Q: The target is a gamma-glutamylcyclotransferase family protein, with this sequence: MTTLFTYGTLKRGFQNHHRIFGGYDIKITPAWTYGKLYDLGYFPALTEGNNKVYGELIEFDNPEILNRVDYLEGFKGKNHPHNYYERRMVDVFVGDDTVTAWAYFLNKSKIIESDGELITSGVW

The starting nanobody, numbered sequentially along its chain, is: QVQLQESGGGLVQAGGSLRLSCAASGHTGVKPPVGWFRQAPGKEREFVGAISALGDSTSYADSVKDRFTISRDNAKNTVYLEMNNLKPEDTAVYYCAAMATLFGIGTDPDEYEYWGQGTQVTVSS

The two are predicted to dock like this:
Amino acid sequence: MTTLFTYGTLKRGFQNHHRIFGGYDIKITPAWTYGKLYDLGYFPALTEGNNKVYGELIEFDNPEILNRVDYLEGFKGKNHPHNYYERRMVDVFVGDDTVTAWAYFLNKSKIIESDGELITSGVW
Amino acid sequence: QVQLQESGGGLVQAGGSLRLSCAASGHTGVKPPVGWFRQAPGKEREFVGAISALGDSTSYADSVKDRFTISRDNAKNTVYLEMNNLKPEDTAVYYCAAMATLFGIGTDPDEYEYWGQGTQVTVSS
């Protein structure tokens, strides 16, 4: 069982959802996490922070799905020097419950380099 | 929030050359991979070529290889398609498209999320 928090193009009805998850058995639940959400135009980014960032918790058993998401996000392994996003385990909130899930983070230097704009609503 | 616009199409004689431009506007701090596609009347949209985010890798359909060249100028948010030795079968509406990721170069139109309006290229014999 793999649990992924999504806040951008992987959400239902967004650009990459069907391409990554189509044809696979998954469970989707509305959720949020602490952080800061930035708009980069073509896609968003998440940093550490104290805002609420809203998205979806996606659960699946097939480990190939996470490999496909890693490729999409440019994650090559923990602390790899060529990573674009970094994948981390974080607390994710579903109603009154807390679960631990993977989420993709972008460091501040890349946000600045991409002219990222803070999304105060926490919804992309 | 990001818009793509092609330009540079027109009428050209067989053997001639054209350069198409794909300019991005709106929130363009990110420079994703860009693909070129074309669609002739009554046919499906087909892959022409693509360029990586950094511009260090390109891919081309066999039918245009060695005649077409893709380049990019990220300071201008513009990708170019230089078409040489044009043939009547190159006649089509040409579209540029951008991926919603920085990685990979797709040949399937469904892998591209942002599309321009297209520009007509007509090659007369």

A: All structures and effects of sequence changes here are computed predictions, not measurements.

Q: In the binder's CDR3, Thr101 rests against target Leu72 and hydrogen-bonds to its backbone. Would you expect p.Thr101Ser to help engage the target?

A: No, predicted engagement seems unaffected, and the starting design remains the template. Serine loses the packing but keeps the hydrogen bond, suggesting that the methyl group adds little.

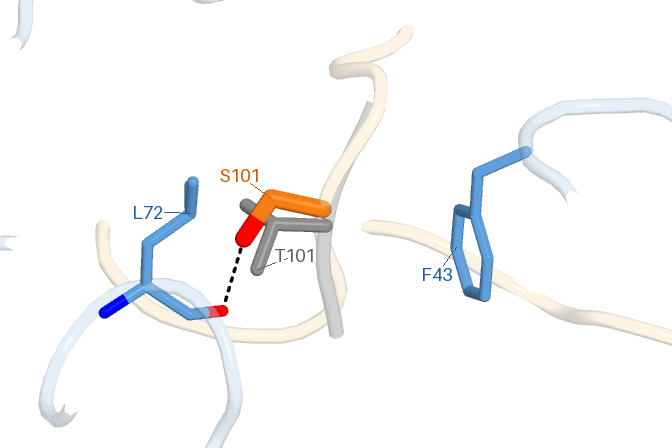
The change p.Thr101Ser near Phe43 and Leu72, with the old side chain gray, the new one orange and target residues blue. Throughout, dashed lines are the polar contacts of just the one model drawn; a bond that most other predictions lack is treated as absent in the text.

Q: Pro32, in CDR1, lies against target Tyr42. Sort p.Pro32Val into one of three bins: stronger binder, weaker binder, or no change.

A: No change is predicted, so proline stays. Valine also reaches Tyr42, and another compact, nonpolar side chain apparently serves equally well.

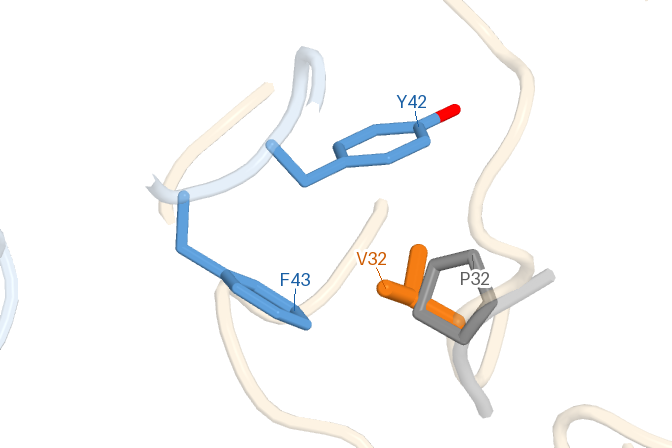
The change p.Pro32Val beside target Tyr42 and Phe43.

Q: CDR1's Val30 touches target Leu40 and Phe43. Does p.Val30Met improve complementarity?

A: No, predicted binding worsens, and valine stays. The binder cannot be placed reliably, so contacts offer no explanation. Methionine is hydrophobic too, but may be too long here.

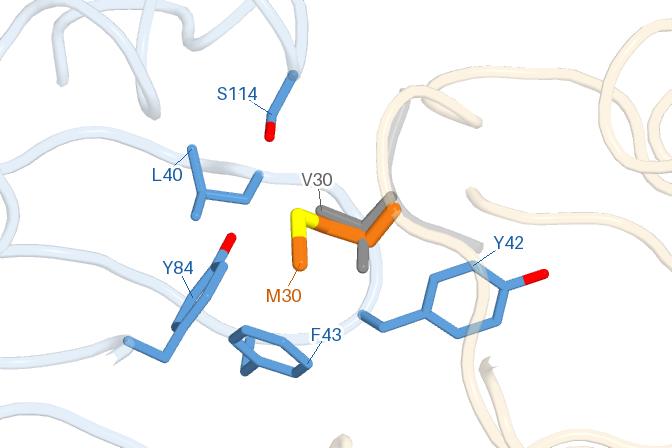
The change p.Val30Met near target Leu40, Tyr42 and Phe43.

Q: Back at Pro32, against target Tyr42, would you expect p.Pro32Arg to help?

A: No, it should greatly hinder engagement, and it is dropped. No dependable binding arrangement emerges. Since valine is tolerated, arginine's length or charge is a likelier problem than the loss of proline's ring.

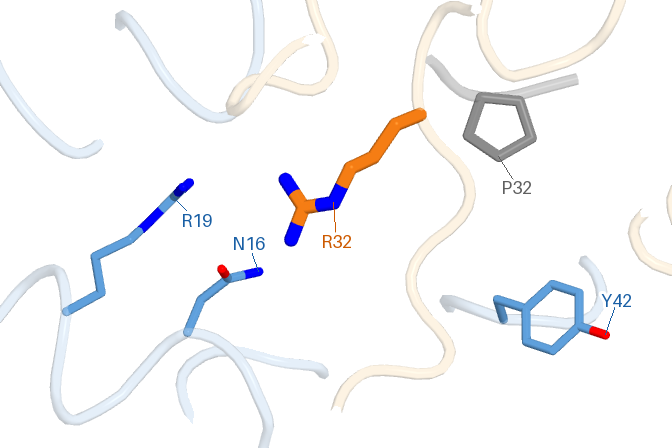
The change p.Pro32Arg with target Asn16, Arg19 and Tyr42.

Q: In CDR3, Leu102 contacts target Phe43 and Tyr84, while Glu111 grazes target Arg19. Which bin suits p.Leu102Pro with p.Glu111Asp?

A: Stronger binder, by prediction, and both enter the template. Pro102 keeps both aromatic contacts, and Asp111 forms a salt bridge with Arg19. Elsewhere, binder His27 gains a hydrogen bond to the target's Leu40 backbone, while binder Tyr114 loses one to target Gln15. Proline may stiffen the loop while aspartate pairs the charge, but this round cannot separate them.

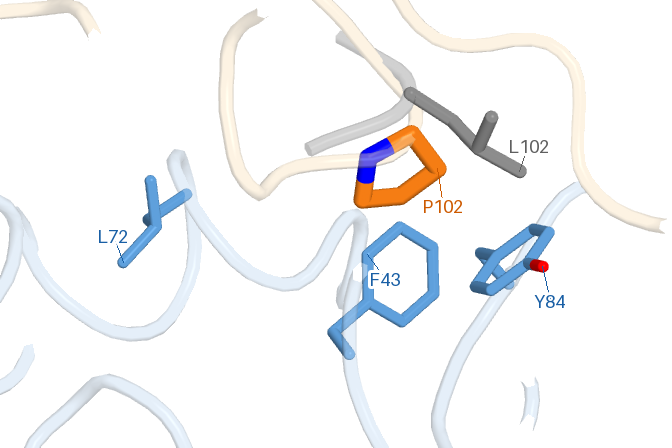
The change p.Leu102Pro among target Phe43, Leu72 and Tyr84.

Q: CDR1's His27 hydrogen-bonds to the backbone of target Asp39, Leu40 and Asp115. CDR3's Phe103 touches target Glu73 and Gly74. Does p.His27Tyr with p.Phe103Val improve the fit?

A: No, modelled binding worsens, and neither is kept. Tyr27 trades three backbone hydrogen bonds for one to target Glu117, and the smaller Val103 reaches only Gly74. Either loss could be responsible.

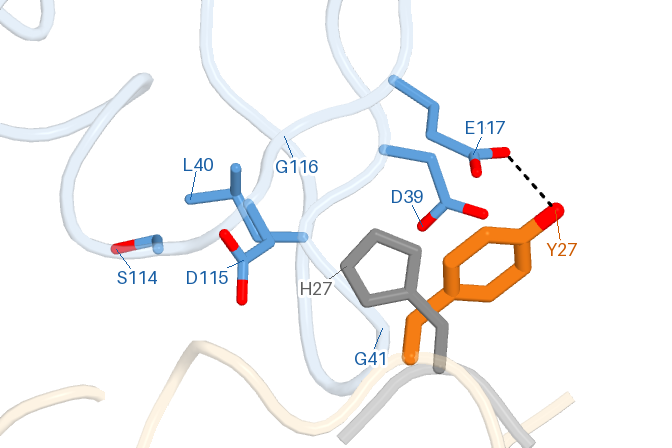
The change p.His27Tyr near target Asp39, Leu40, Asp115 and Glu117.

Q: Val30 sits against target Leu40 and Phe43. CDR3's Ala100 touches target Thr9, and its backbone hydrogen-bonds to target Asn16. Should p.Val30His with p.Ala100Thr help?

A: No, the pair should hinder engagement severely, so the template stands. The predicted complex is too uncertain to read contacts from. Both residues grow larger and more polar, so crowding or unsatisfied polar groups are plausible at either site.

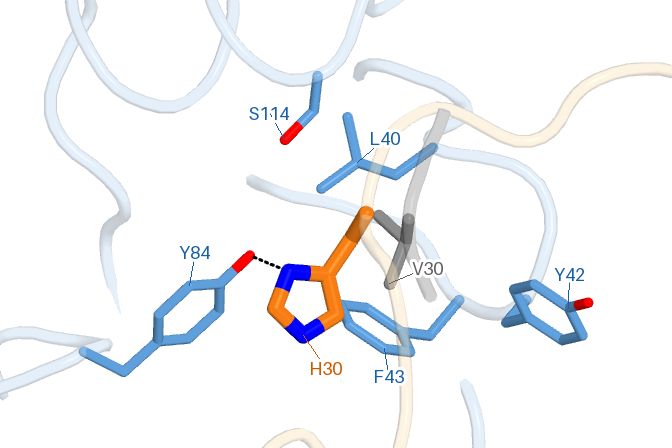
The change p.Val30His near target Leu40, Tyr42 and Phe43.

Q: Ala100 still meets target Thr9 and Asn16. Where would you sort p.Ala100Gly?

A: As a much stronger binder in the prediction, and it joins the template. The glycine backbone now hydrogen-bonds to Thr9. Binder Leu4 and Val30 gain contact with target Tyr42, and binder Pro102 with target Leu72. Removing the methyl probably lets the loop settle closer, or adopt a backbone shape that alanine disfavors.

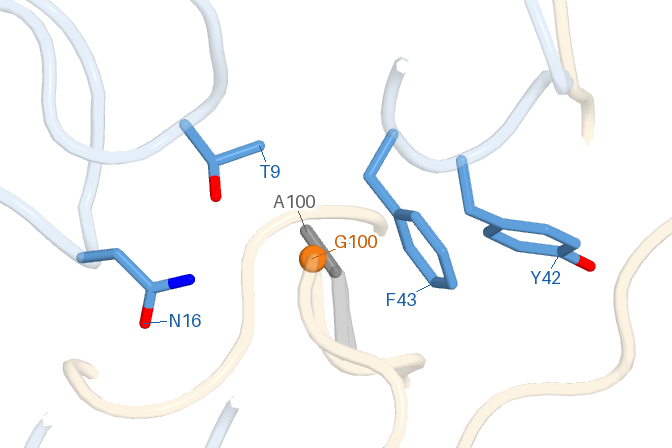
The change p.Ala100Gly with target Thr9, Asn16, Tyr42 and Phe43.

Q: CDR3's Ile105 makes no consistent contact with the target. Does p.Ile105Asp improve complementarity?

A: Yes, predicted binding improves, and aspartate is carried forward. Its backbone hydrogen-bonds to target Arg19. No salt bridge appears, so the benefit may come from replacing a bulky hydrophobic group with a small polar one that lets the loop shift.

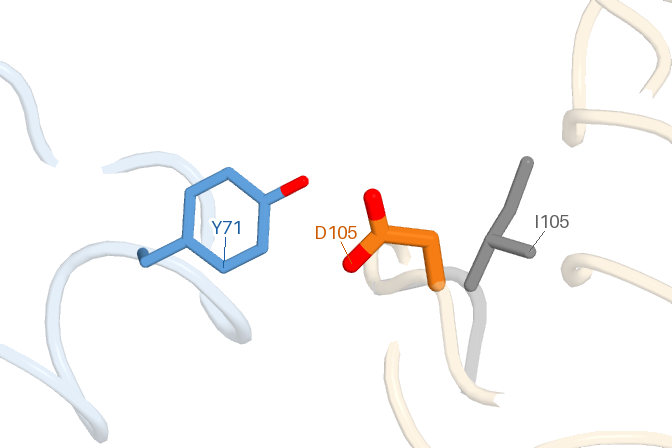
The change p.Ile105Asp near target Tyr71.

Q: His27 still bonds to the backbone of target Asp39, Leu40 and Asp115, and lies against target Gly41 and Glu117. Would you expect p.His27Glu to help?

A: No, it should weaken engagement greatly, and histidine stays. Glutamate holds no lasting contact. Its carboxylate cannot donate hydrogen bonds to backbone carbonyls, and this acidic patch probably repels it.

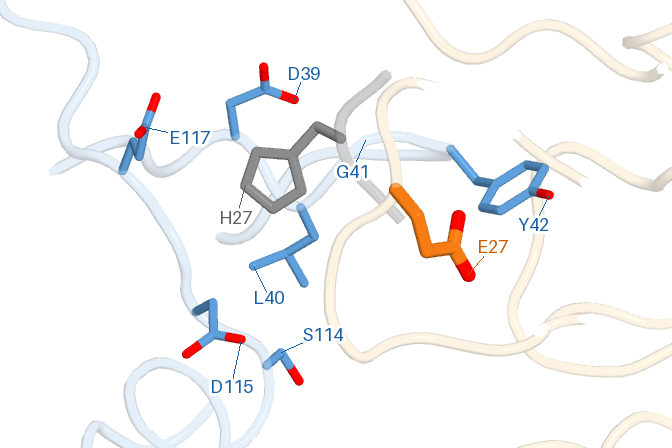
The change p.His27Glu near target Asp39, Asp115 and Glu117.

Q: Thr101 touches target Leu72. CDR3's Glu113 lies against target Phe14 and Gln15 and hydrogen-bonds to the backbone of target Gln15 and Asn16. How would you sort p.Thr101Gly with p.Glu113Asp?

A: As a far weaker binder, computationally, and both are discarded. Gly101 only brushes target Phe43. Asp113 forms a salt bridge with target Arg19 but loses its backbone bonds and Phe14. Binder Gly100 also loses its bond to target Thr9. Either shortening could be unsettling the loop.

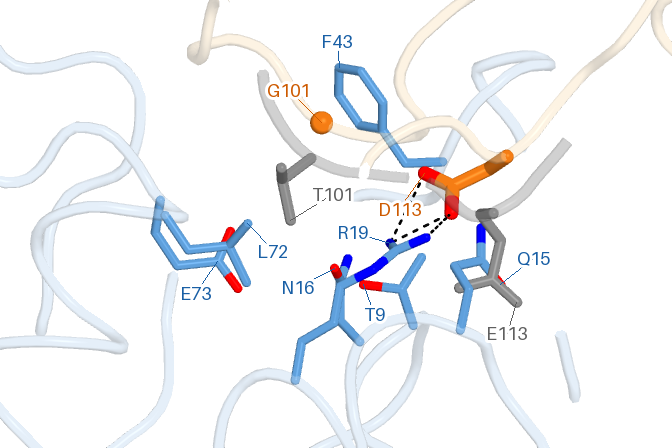
The changes p.Thr101Gly and p.Glu113Asp with target Gln15, Asn16, Arg19 and Leu72.

Q: Val30 now touches target Leu40, Tyr42 and Phe43. CDR3's Tyr114 lies against target Tyr42 and hydrogen-bonds to its backbone. Does p.Val30Asn with p.Tyr114Gln improve the interface?

A: No, predicted binding worsens sharply, so the template is unchanged. Asn30 keeps those neighbors and adds hydrogen bonds to their backbone, but Gln114 scarcely reaches Tyr42, and binder His27 loses its bonds to target Asp39 and Leu40. The new bonds apparently cannot offset the losses, though neither change is isolated.

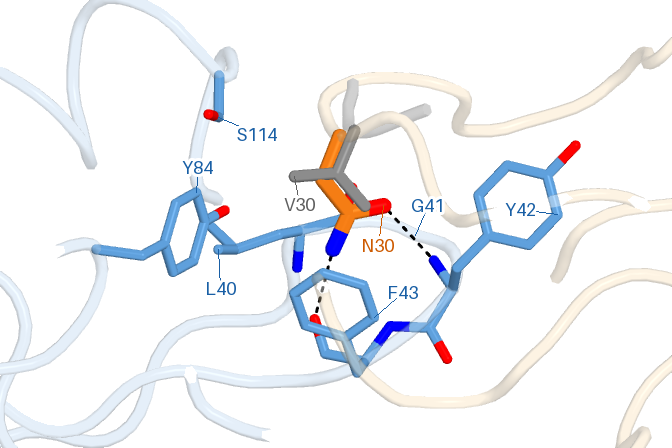
The change p.Val30Asn among target Leu40, Tyr42 and Phe43.

Q: Asp105 bonds to target Arg19 through its own backbone. Should p.Asp105Ser help engagement?

A: No, modelled engagement seems unaffected, and aspartate stays. Serine makes the same backbone bond, which suggests that this position suits a small polar residue and needs no charge.

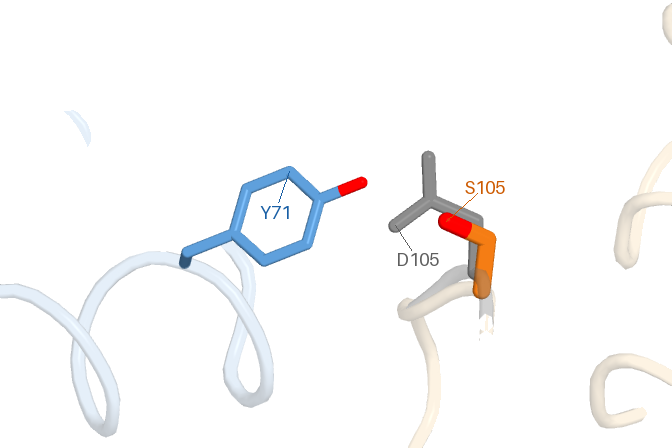
The change p.Asp105Ser near target Tyr71.

Q: Glu113 touches target Phe14 and bonds to the backbone of target Gln15 and Asn16. Which bin suits p.Glu113Asp alone?

A: A much weaker binder is predicted, and glutamate stays. Aspartate again pairs with target Arg19 while losing Phe14 and both backbone bonds. Binder Gly100 again lets go of target Thr9. With the charge unchanged, glutamate's extra reach seems decisive. This change could explain the earlier paired decline by itself, leaving the effect of p.Thr101Gly unknown.

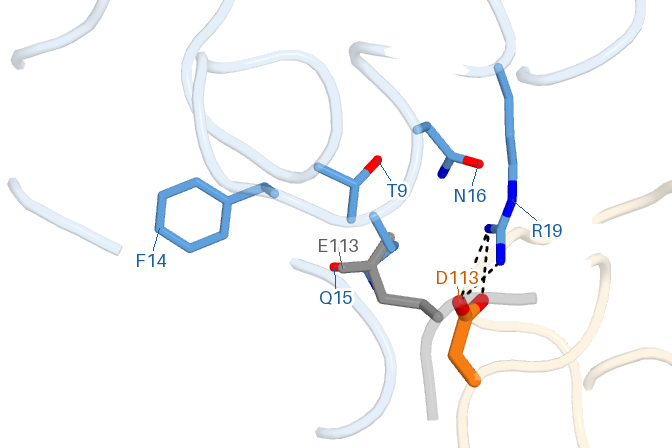
The change p.Glu113Asp with target Phe14, Gln15, Asn16 and Arg19.

Q: Val30 nestles against target Leu40, Tyr42 and Phe43, while CDR3's Gly104 skims target Tyr71 and Leu72. Does p.Val30Gly with p.Gly104Phe improve complementarity?

A: No, computed binding is far worse, and neither is adopted. Phe104 gains packing against Tyr71, but Gly30 has only a backbone hydrogen bond to Leu40. Stripping the hydrophobic side chain from CDR1 may be costly, as may putting a large ring into CDR3.

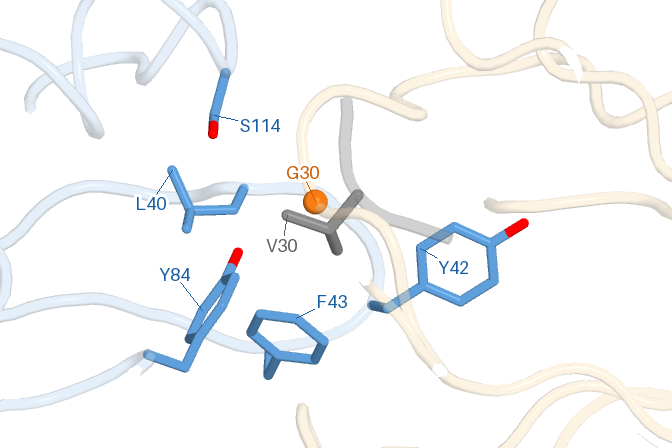
The change p.Val30Gly near target Leu40, Tyr42 and Phe43.

Q: Asp111 holds target Arg19 through packing, a backbone hydrogen bond and a salt bridge. Would you expect the reversion p.Asp111Glu to help?

A: No, predicted engagement is about the same, so aspartate remains. Glutamate keeps only the packing, while binder Asp110 gains contact with Arg19, perhaps compensating. The salt bridge looks dispensable. That hints that Pro102 drives the earlier paired gain, although the template now differs.

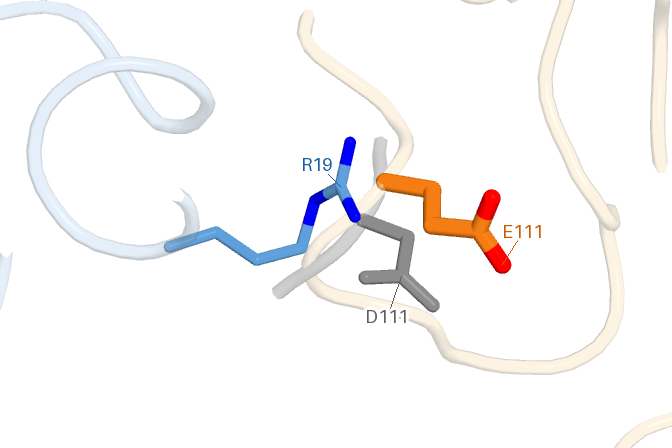
The change p.Asp111Glu beside target Arg19.

Q: Which design comes out best overall?

A: The template carrying p.Ala100Gly, p.Leu102Pro, p.Ile105Asp and p.Glu111Asp, all in CDR3. It is predicted to bind far better than the start, with a confidently modelled interface.

Its sequence is: QVQLQESGGGLVQAGGSLRLSCAASGHTGVKPPVGWFRQAPGKEREFVGAISALGDSTSYADSVKDRFTISRDNAKNTVYLEMNNLKPEDTAVYYCAAMGTPFGDGTDPDDYEYWGQGTQVTVSS

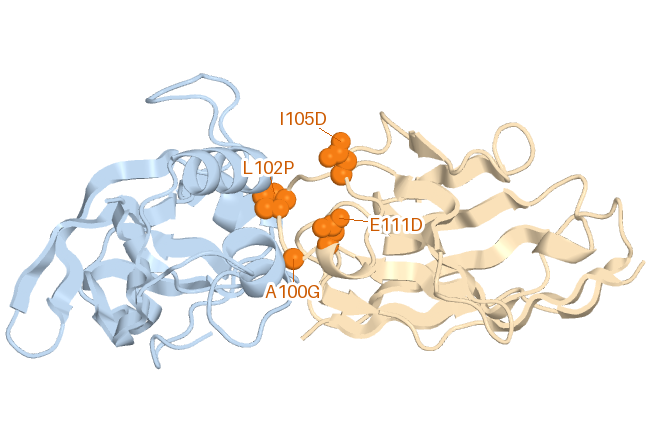
The final complex, with the target pale blue, the binder pale orange and side chains that differ from the start as orange spheres.

Q: What does this target want from a binder?

A: The predictions favor compact nonpolar residues at binder positions 30 and 32, against the target loop carrying Leu40, Tyr42 and Phe43. Binder Tyr114 also covers Tyr42, though its contribution is not isolated. Two polar anchors stand out: binder His27, bonding to backbone in the acidic patch around target Asp39 and Asp115, and binder Glu113, long enough to reach the backbone of target Gln15 and Asn16.

In CDR3, they favor glycine at 100 and a small polar residue at 105. Binder Pro102 and Phe103 cover the target surface around Leu72 and Tyr84, while position 101 accepts threonine or serine, and 111 either acidic residue.

They disfavor methionine at 30, arginine at 32, glutamate at 27 and aspartate at 113. A new salt bridge or hydrogen bond appears to be a poor trade when it costs an existing anchor.